# Shaping a minibinder for an RsbRD domain

The binder covers a largely helical surface of the RsbT co-antagonist protein RsbRD N-terminal domain-containing protein from Pyrinomonas, where exposed leucines lie among polar and charged side chains.

Target sequence: MSASSALKIMCEGLRSNVDAITLSWVQRVKHSKRIESDERLTLSQLIDNIPEMIEEICELLTQDEGFDFEKLRAASKHGFMRSVEGYALNELLLELEILRDCVFSFIADYIADKRIAGHEAVRALRQINRYFSDDVLFVVEYYLRHGGLRPRSE

Starting minibinder, 89 residues: MTEQERLAESLQRHKRIFGLQVAQLRERARRGEPITPEIERAIREMEGRIRDLERAFAAARGRPMSPEELERVRRLIEEVFRRFLRLIP

Modelled complex:
């Protein structure tokens, strides 16, 4: 099986299970004692960009290009929307950590179920981890640029 | 994509997520955690409201909804799925 085929199989799994991953994420966010800002959101607001971020991960996994911050459009939109919705930076970062764990948990089970070769599994997990690392960098930079400037304009 | 198409897709996504939550509750009931009458009633009410929303889109039958119709549908979707958050234990 070629490397491209294994990554395609993983993406088919993610795409077919977007709603289940999203539900798991919602459940964990709602149970977190360290996120409070979600209590004022409708379900639509809460999950707004999560399905698109999962698709964005799939696009990354199937492209043989280096990481490009400009390919994080869904992740950047999510960060922007959370900032507008009044999330503290630590709450937003915890939401992202929960999503990373939900995606990793799904992929780990899926790799085992589909008997995907270990080297392809490691490659995929490393790329997914880079996605979230780059997202954190975008979010922190965005939040510091806009959050730090606006409240101090007095 | 039109706002009408976006709302229809949103309703279907929400319906699928709601169905998965209900399936989890039913499975827990099979394992000895029965669904309370209050939660059973909430599930039935949400199912009915989702069907009403689906009928609204079907009644449009490919014609564009007016801005007033779209706003009403959007508010109904939000109201129905605010109740969903109460189904998360």
């Amino acid at each position: 099986m070629s490397a491209s085929s294994a990554l395609k199989i993983m993406c088919e799994g993610l795409r077919s299970n977007v709603d289940a991953i999203t539900l798991s994420w919602v459940q964990r966010v709602k149970h977190s004692k360290r996120i409070e800002s979600d209590e004022r959101l409708t379900l639509s607001q809460l999950i707004d960009n999560i399905p698109e971020m999962i698709e964005e991960i799939c696009e990354l996994l199937t492209q043989d290009e280096g990481f490009d911050f400009e390919k994080l459009r869904a992740a950047s939109k999510h960060g922007f929307m959370r900032s507008v919705e009044g999330y503290a930076l630590n709450e937003l970062l915890l939401e992202l950590e929960i999503l990373r764990d939900c995606v990793f948990s799904f992929i780990a089970d899926y790799i085992a179920d589909k008997r995907i070769a270990g080297h392809e599994a490691v490659r995929a997990l490393r790329q997914i981890n880079r996605y979230f690392s780059d997202d954190v960098l975008f979010v922190v930079e965005y939040y510091l640029r806009h959050g730090g400037l606006r409240p101090r304009s007095e | 994509m039109t706002e009408q198409e976006r709302l229809a897709e949103s309703l279907q996504r929400h319906k699928r997520i709601f169905g998965l939550q209900v399936a989890q509750l039913r499975e827990r009931a099979r394992r000895g955690e029965p669904i309370t009458p209050e939660i059973e009633r909430a599930i039935r009410e949400m199912e009915g409201r989702i069907r009403d929303l689906e009928r609204a889109f079907a009644a449009a039958r490919g014609r564009p909804m007016s801005p007033e119709e779209l706003e009403r549908v959007r508010r109904l979707i939000e109201e129905v799925f605010r109740r969903f958050l109460r189904l998360i234990p």

Every structure and binding outcome here comes from computational prediction, not measurement.

The binder's first helix lies across target Asp19, Leu23 and Gln27, its third helix meets target Leu43, and its tail reaches target Lys30 and His31. Each candidate makes one mutation in the binder and is compared with its parent, the best design so far.

## I17K

Binder Ile17, in the first helix, rests against target Asp19, Thr22 and Leu23. Does I17K tighten or loosen the modelled complex?

It loosens it greatly, leaving no reliable pose. Although an aspartate is nearby, lysine probably brings charge where nonpolar packing is needed.

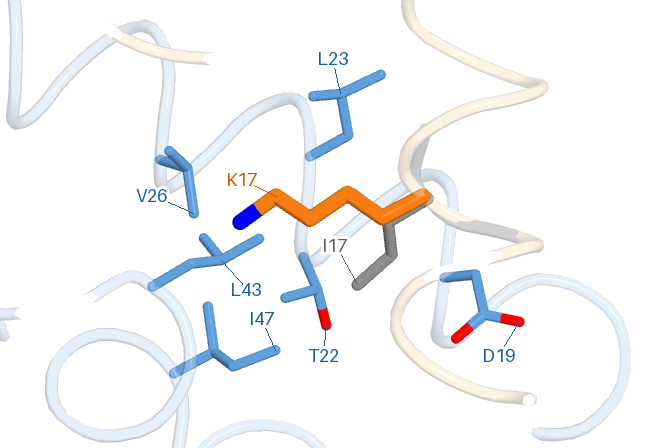
I17K overlaid on the earlier pose, with the old side chain gray, the new one orange, and target residues including Asp19, Thr22 and Leu23 blue. Each close-up shows one of several predicted models, with close polar atoms joined by dashes; the discussion ignores those that don't recur across predictions.

## I17E

I17E puts a negative charge in the same spot, against target Asp19, Thr22 and Leu23. Is it likely to harm binding?

Yes, the predicted harm is severe, and the binder cannot be placed with confidence. Glutamate would be costly to bury and may repel Asp19.

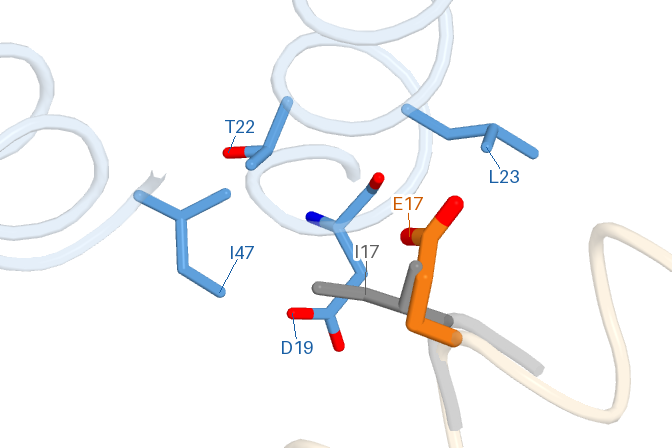
I17E overlaid on the earlier pose, near target Asp19, Thr22 and Leu23.

## L85Q

Binder Leu85, in the third helix, touches target Leu43. Would you call L85Q beneficial, detrimental or neutral?

Strongly detrimental, in the prediction. No dependable pose emerges, perhaps because a polar amide poorly replaces a hydrophobic contact between leucines.

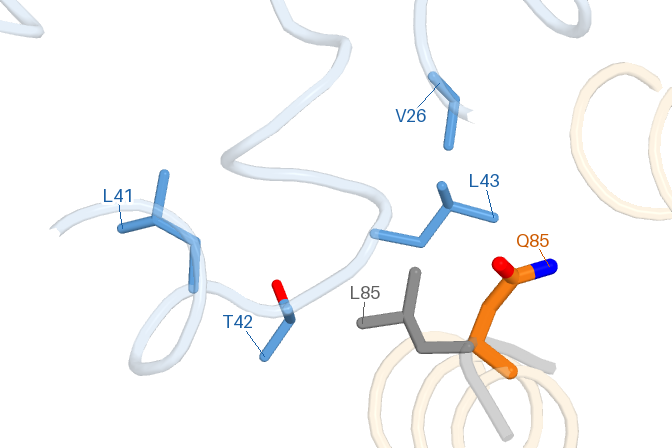
L85Q overlaid on the earlier pose, near target Val26 and Leu43.

## L20K

Binder Leu20, in the first helix, covers target Asp19 and Ala20. True or false: L20K strengthens binding?

False; predicted binding is far weaker, and the pose becomes uncertain. Leucine's nonpolar fit seems to be worth more than a possible charge pair.

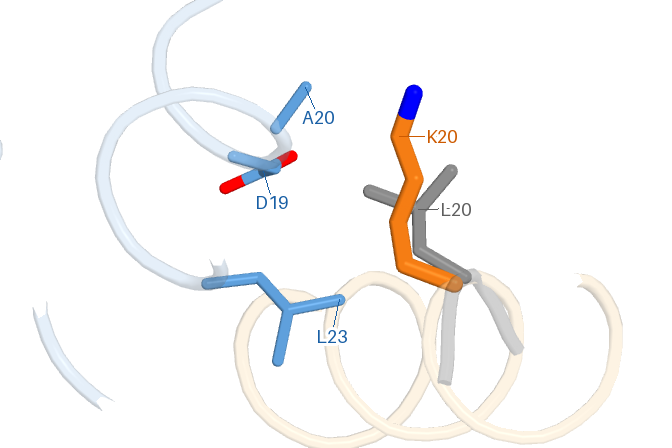
L20K overlaid on the earlier pose, near target Asp19, Ala20 and Leu23.

## Q21S

Binder Gln21, in the first helix, leans on target Leu23 and hydrogen-bonds to target Gln27. Does Q21S tighten or loosen the modelled complex?

It loosens it. Serine only grazes Leu23 and is presumably too short for the hydrogen bond. Binder Glu78 gains hydrogen bonds to the target backbone, but binder His14, Phe84 and Pro89 lose contacts.

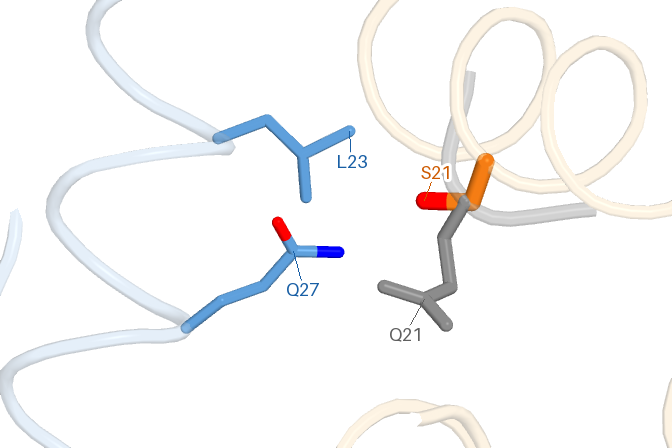
Q21S beside target Leu23 and Gln27.

## I88V

Binder Ile88, in the tail loop, lies against target Gln27 and Lys30. Is I88V likely to be harmful?

Yes, predicted binding falls sharply. Valine keeps no lasting contact, binder Gln21 and Pro89 lose their hydrogen bonds to the target, and binder Phe84 leaves target Leu43. Isoleucine's extra carbon may provide the reach that anchors the tail.

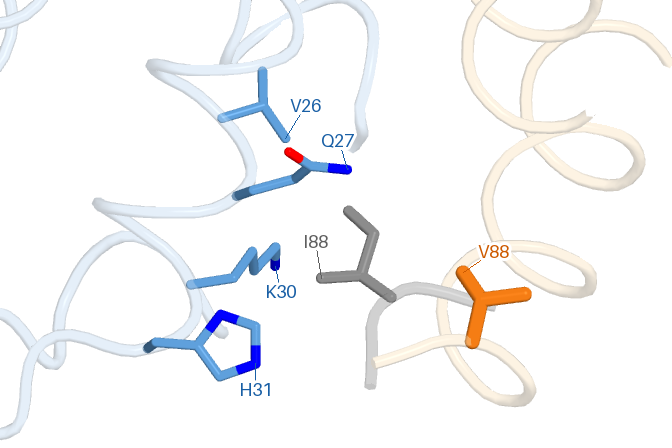
I88V beside target Gln27, Lys30 and His31.

## F84W

Binder Phe84, in the third helix, sits on target Leu43. Is F84W beneficial, detrimental or neutral?

Highly detrimental, by the computation. Tryptophan finds no stable contact, and the binder's links to target Gln27 and His31 suffer too. The larger ring probably fits this space poorly.

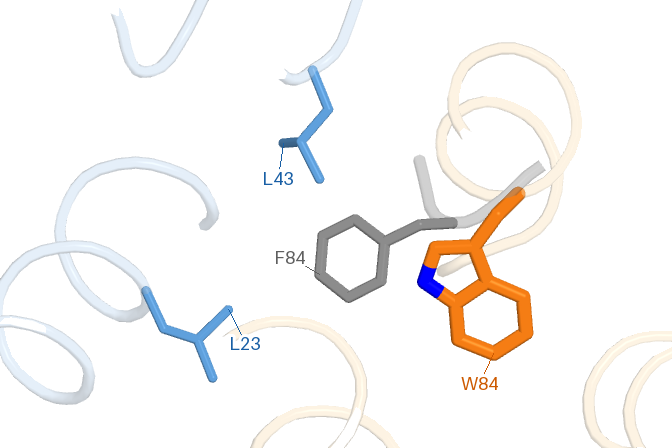
F84W beside target Leu23 and Leu43.

## L85R

Return to binder Leu85 and its contact with target Leu43. True or false: L85R strengthens binding?

False; modelled binding is much weaker. Arginine forms a salt bridge with target Asp38 but gives up Leu43. The new charge pair apparently cannot repay the lost hydrophobic packing.

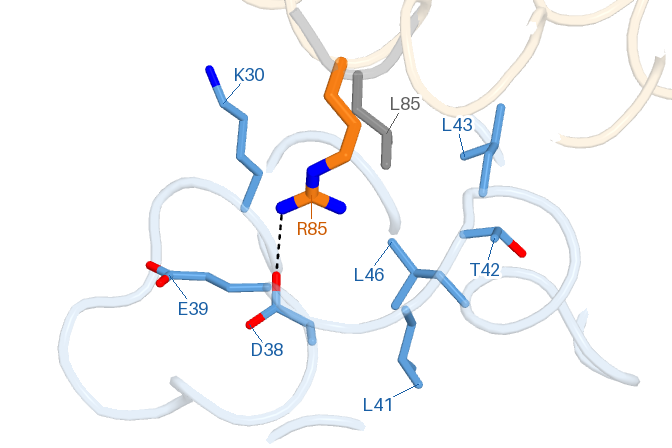
L85R beside target Lys30, Asp38 and Leu43.

## I17N

I17N replaces the binder isoleucine that touches target Asp19, Thr22 and Leu23 with an uncharged amide. Does the modelled complex tighten or loosen?

It loosens drastically, with no trustworthy pose. Even without charge, polarity seems unwelcome here.

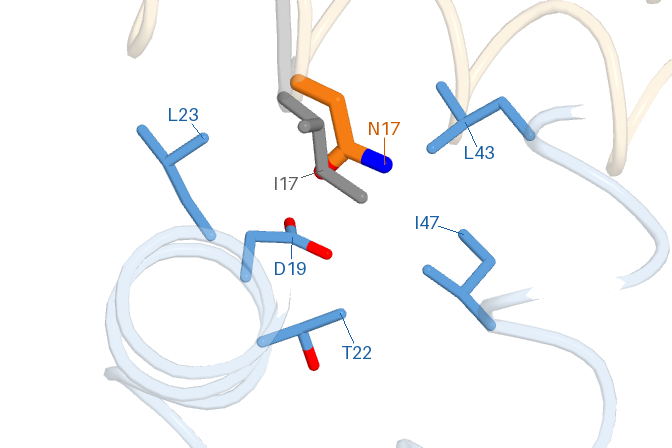
I17N overlaid on the earlier pose, near target Asp19, Thr22 and Leu23.

## F84H

F84H puts a smaller, polar ring where binder Phe84 meets target Leu43. Is that likely to hurt binding?

Yes, it is predicted to. Histidine still touches Leu43, but binder Gln21 loses target Leu23 and Gln27. A less hydrophobic ring may support the neighbouring interface less well.

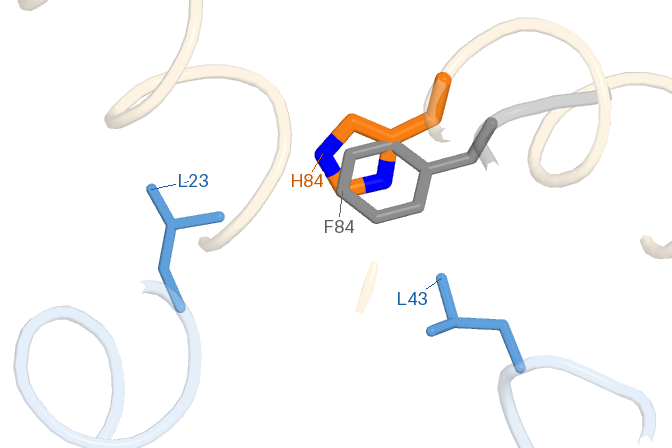
F84H beside target Leu23 and Leu43.

## E78K

Binder Glu78, in the third helix, just brushes target Thr42. Which describes the charge reversal E78K: beneficial, detrimental or neutral?

Beneficial, in the prediction. Lysine also only brushes Thr42, while binder Phe84 gains contact with target Leu23. The local contacts do not explain the gain, though longer-range electrostatics may contribute. E78K is carried forward in the best design so far.

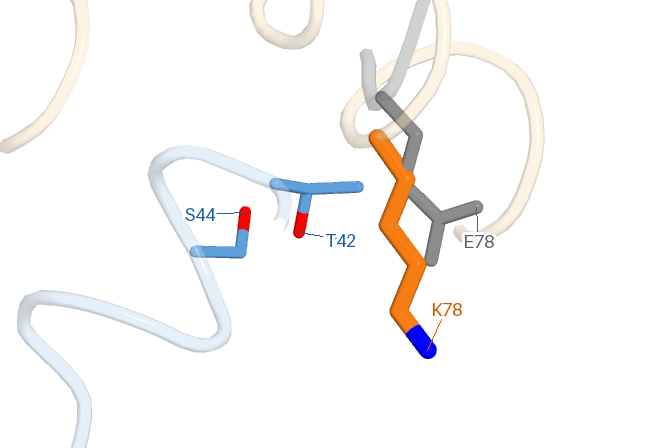
E78K beside target Thr42 and Ser44.

## I77S

Next door, binder Ile77 makes glancing contact with target Ser44. True or false: I77S strengthens binding?

True, predicted binding improves. Serine has no persistent target contact, yet binder Phe84 reaches target Val26 and binder Ile88 gains a backbone hydrogen bond with target Lys30. Binder His14 loses its hydrogen bond to Ser44. Less bulk at the edge may let the binder settle differently. The best design so far now carries I77S/E78K.

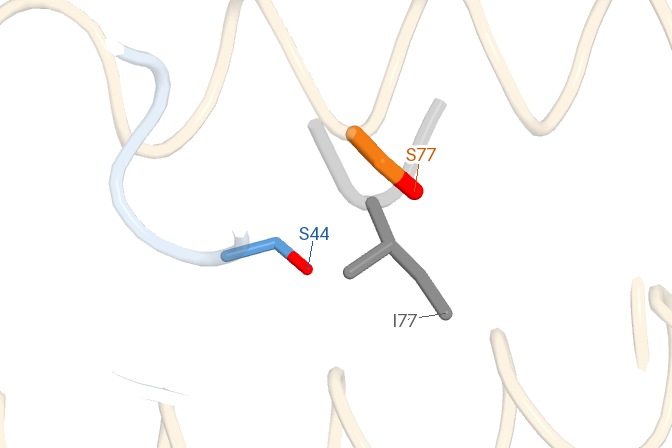
I77S beside target Ser44.

## L20Y

Binder Leu20 now rests on target Asp19. Does L20Y tighten or loosen the modelled complex?

It loosens it severely, and no convincing pose remains. Taken with lysine, tyrosine suggests that this site prefers a moderately sized nonpolar side chain.

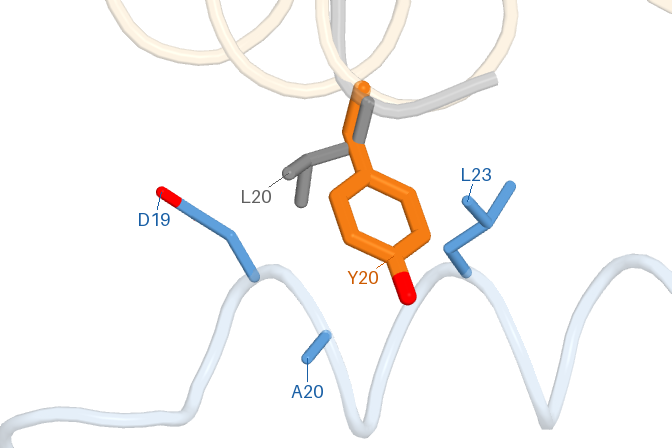
L20Y overlaid on the earlier pose, near target Asp19, Ala20 and Leu23.

## I17R

Binder Ile17 still contacts target Asp19, Thr22 and Leu23. Is I17R likely to be harmful?

Yes, very harmful in the model, which finds no secure placement. Like lysine, arginine is probably too long and too charged.

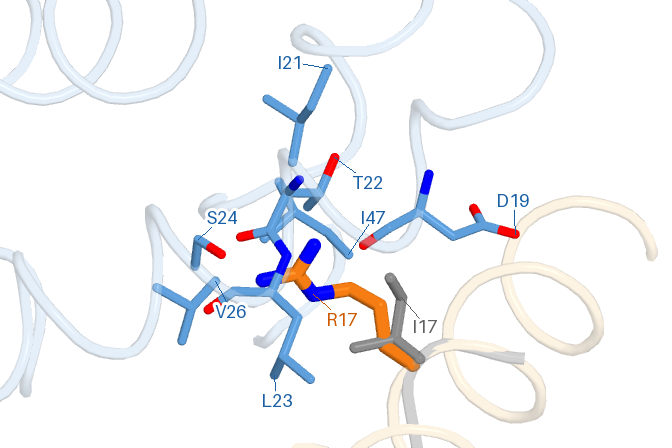
I17R overlaid on the earlier pose, near target Asp19, Thr22 and Leu23.

## I17F

I17F offers target Asp19, Thr22 and Leu23 a hydrophobic ring in place of isoleucine. Beneficial, detrimental or neutral?

Strongly detrimental, as computed, with the pose left in doubt. Hydrophobicity alone seems insufficient, and the ring is probably too bulky.

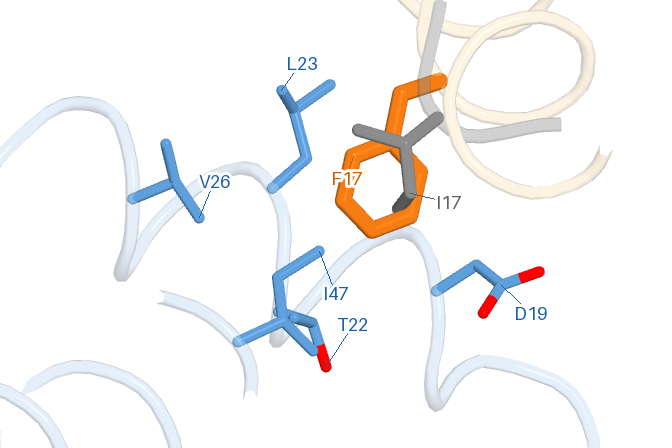
I17F beside target Asp19, Thr22 and Leu23.

## I17V

I17V trims a carbon from the side chain touching target Asp19, Thr22 and Leu23. True or false: this strengthens binding?

False; predicted binding is essentially unchanged. Valine keeps Asp19 and Leu23 but loses Thr22, while binder Arg13 picks up target Ile47. A compact, branched hydrocarbon appears to suffice. The best design so far retains isoleucine.

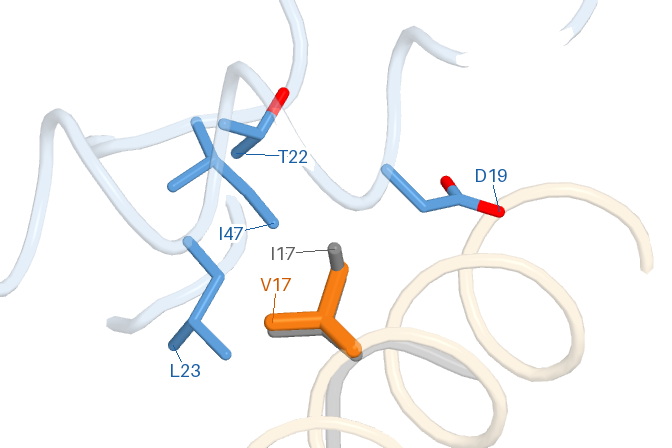
I17V beside target Asp19, Thr22, Leu23 and Ile47.

## F84L

Binder Phe84 now spans target Leu23, Val26 and Leu43. Does F84L tighten or loosen the modelled complex?

It loosens it greatly. Leucine holds only Leu43, nearby contacts rearrange, and binder Ile17 and Gln21 lose target Thr22 and Leu23, respectively. Considering tryptophan and histidine too, phenylalanine's size, flatness and hydrophobicity all seem to matter.

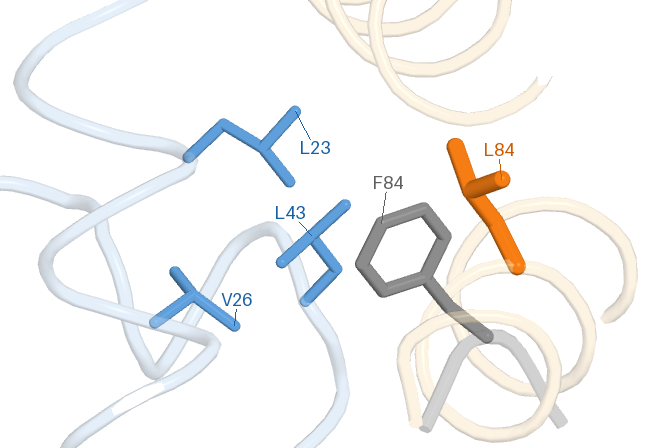
F84L beside target Leu23, Val26 and Leu43.

## What the target wants

The best design overall carries I77S/E78K. It is predicted to bind far better than the start, with a confidently modelled interface.

Final sequence: MTEQERLAESLQRHKRIFGLQVAQLRERARRGEPITPEIERAIREMEGRIRDLERAFAAARGRPMSPEELERVRRLSKEVFRRFLRLIP

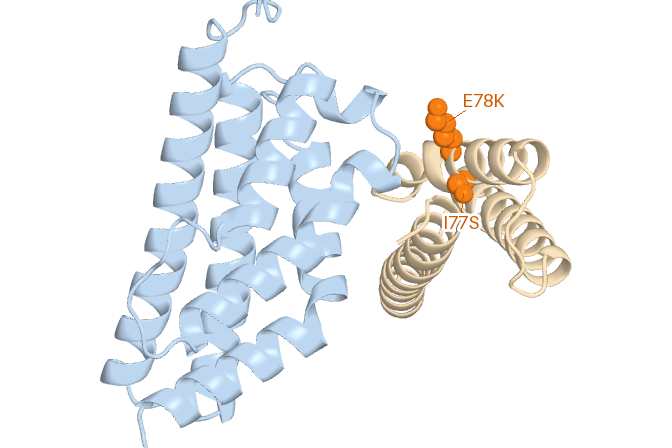
The final complex, with the target pale blue, the binder pale orange and the I77S/E78K side chains as orange spheres.

On the binder's first helix, the predictions favor isoleucine or valine at 17 and leucine at 20, covering the target patch around Asp19 and Leu23. Binder Gln21 supplies the reach to hydrogen-bond with target Gln27. Binder Arg13 and Arg16 form salt bridges with target Asp48 and Asp19, respectively, though no mutation tests them.

On the third helix and tail, they favor phenylalanine at 84 to span target Leu23, Val26 and Leu43, leucine at 85, which ends up against target Lys30, and isoleucine at 88. The gains come at the rim, from serine at 77 and lysine at 78.

They disfavor charge or polarity at binder positions 17, 20 and 85, even beside a target aspartate, along with aromatic bulk at 17 and 20, a larger or more polar ring at 84, and shorter side chains at 21, 84 and 88.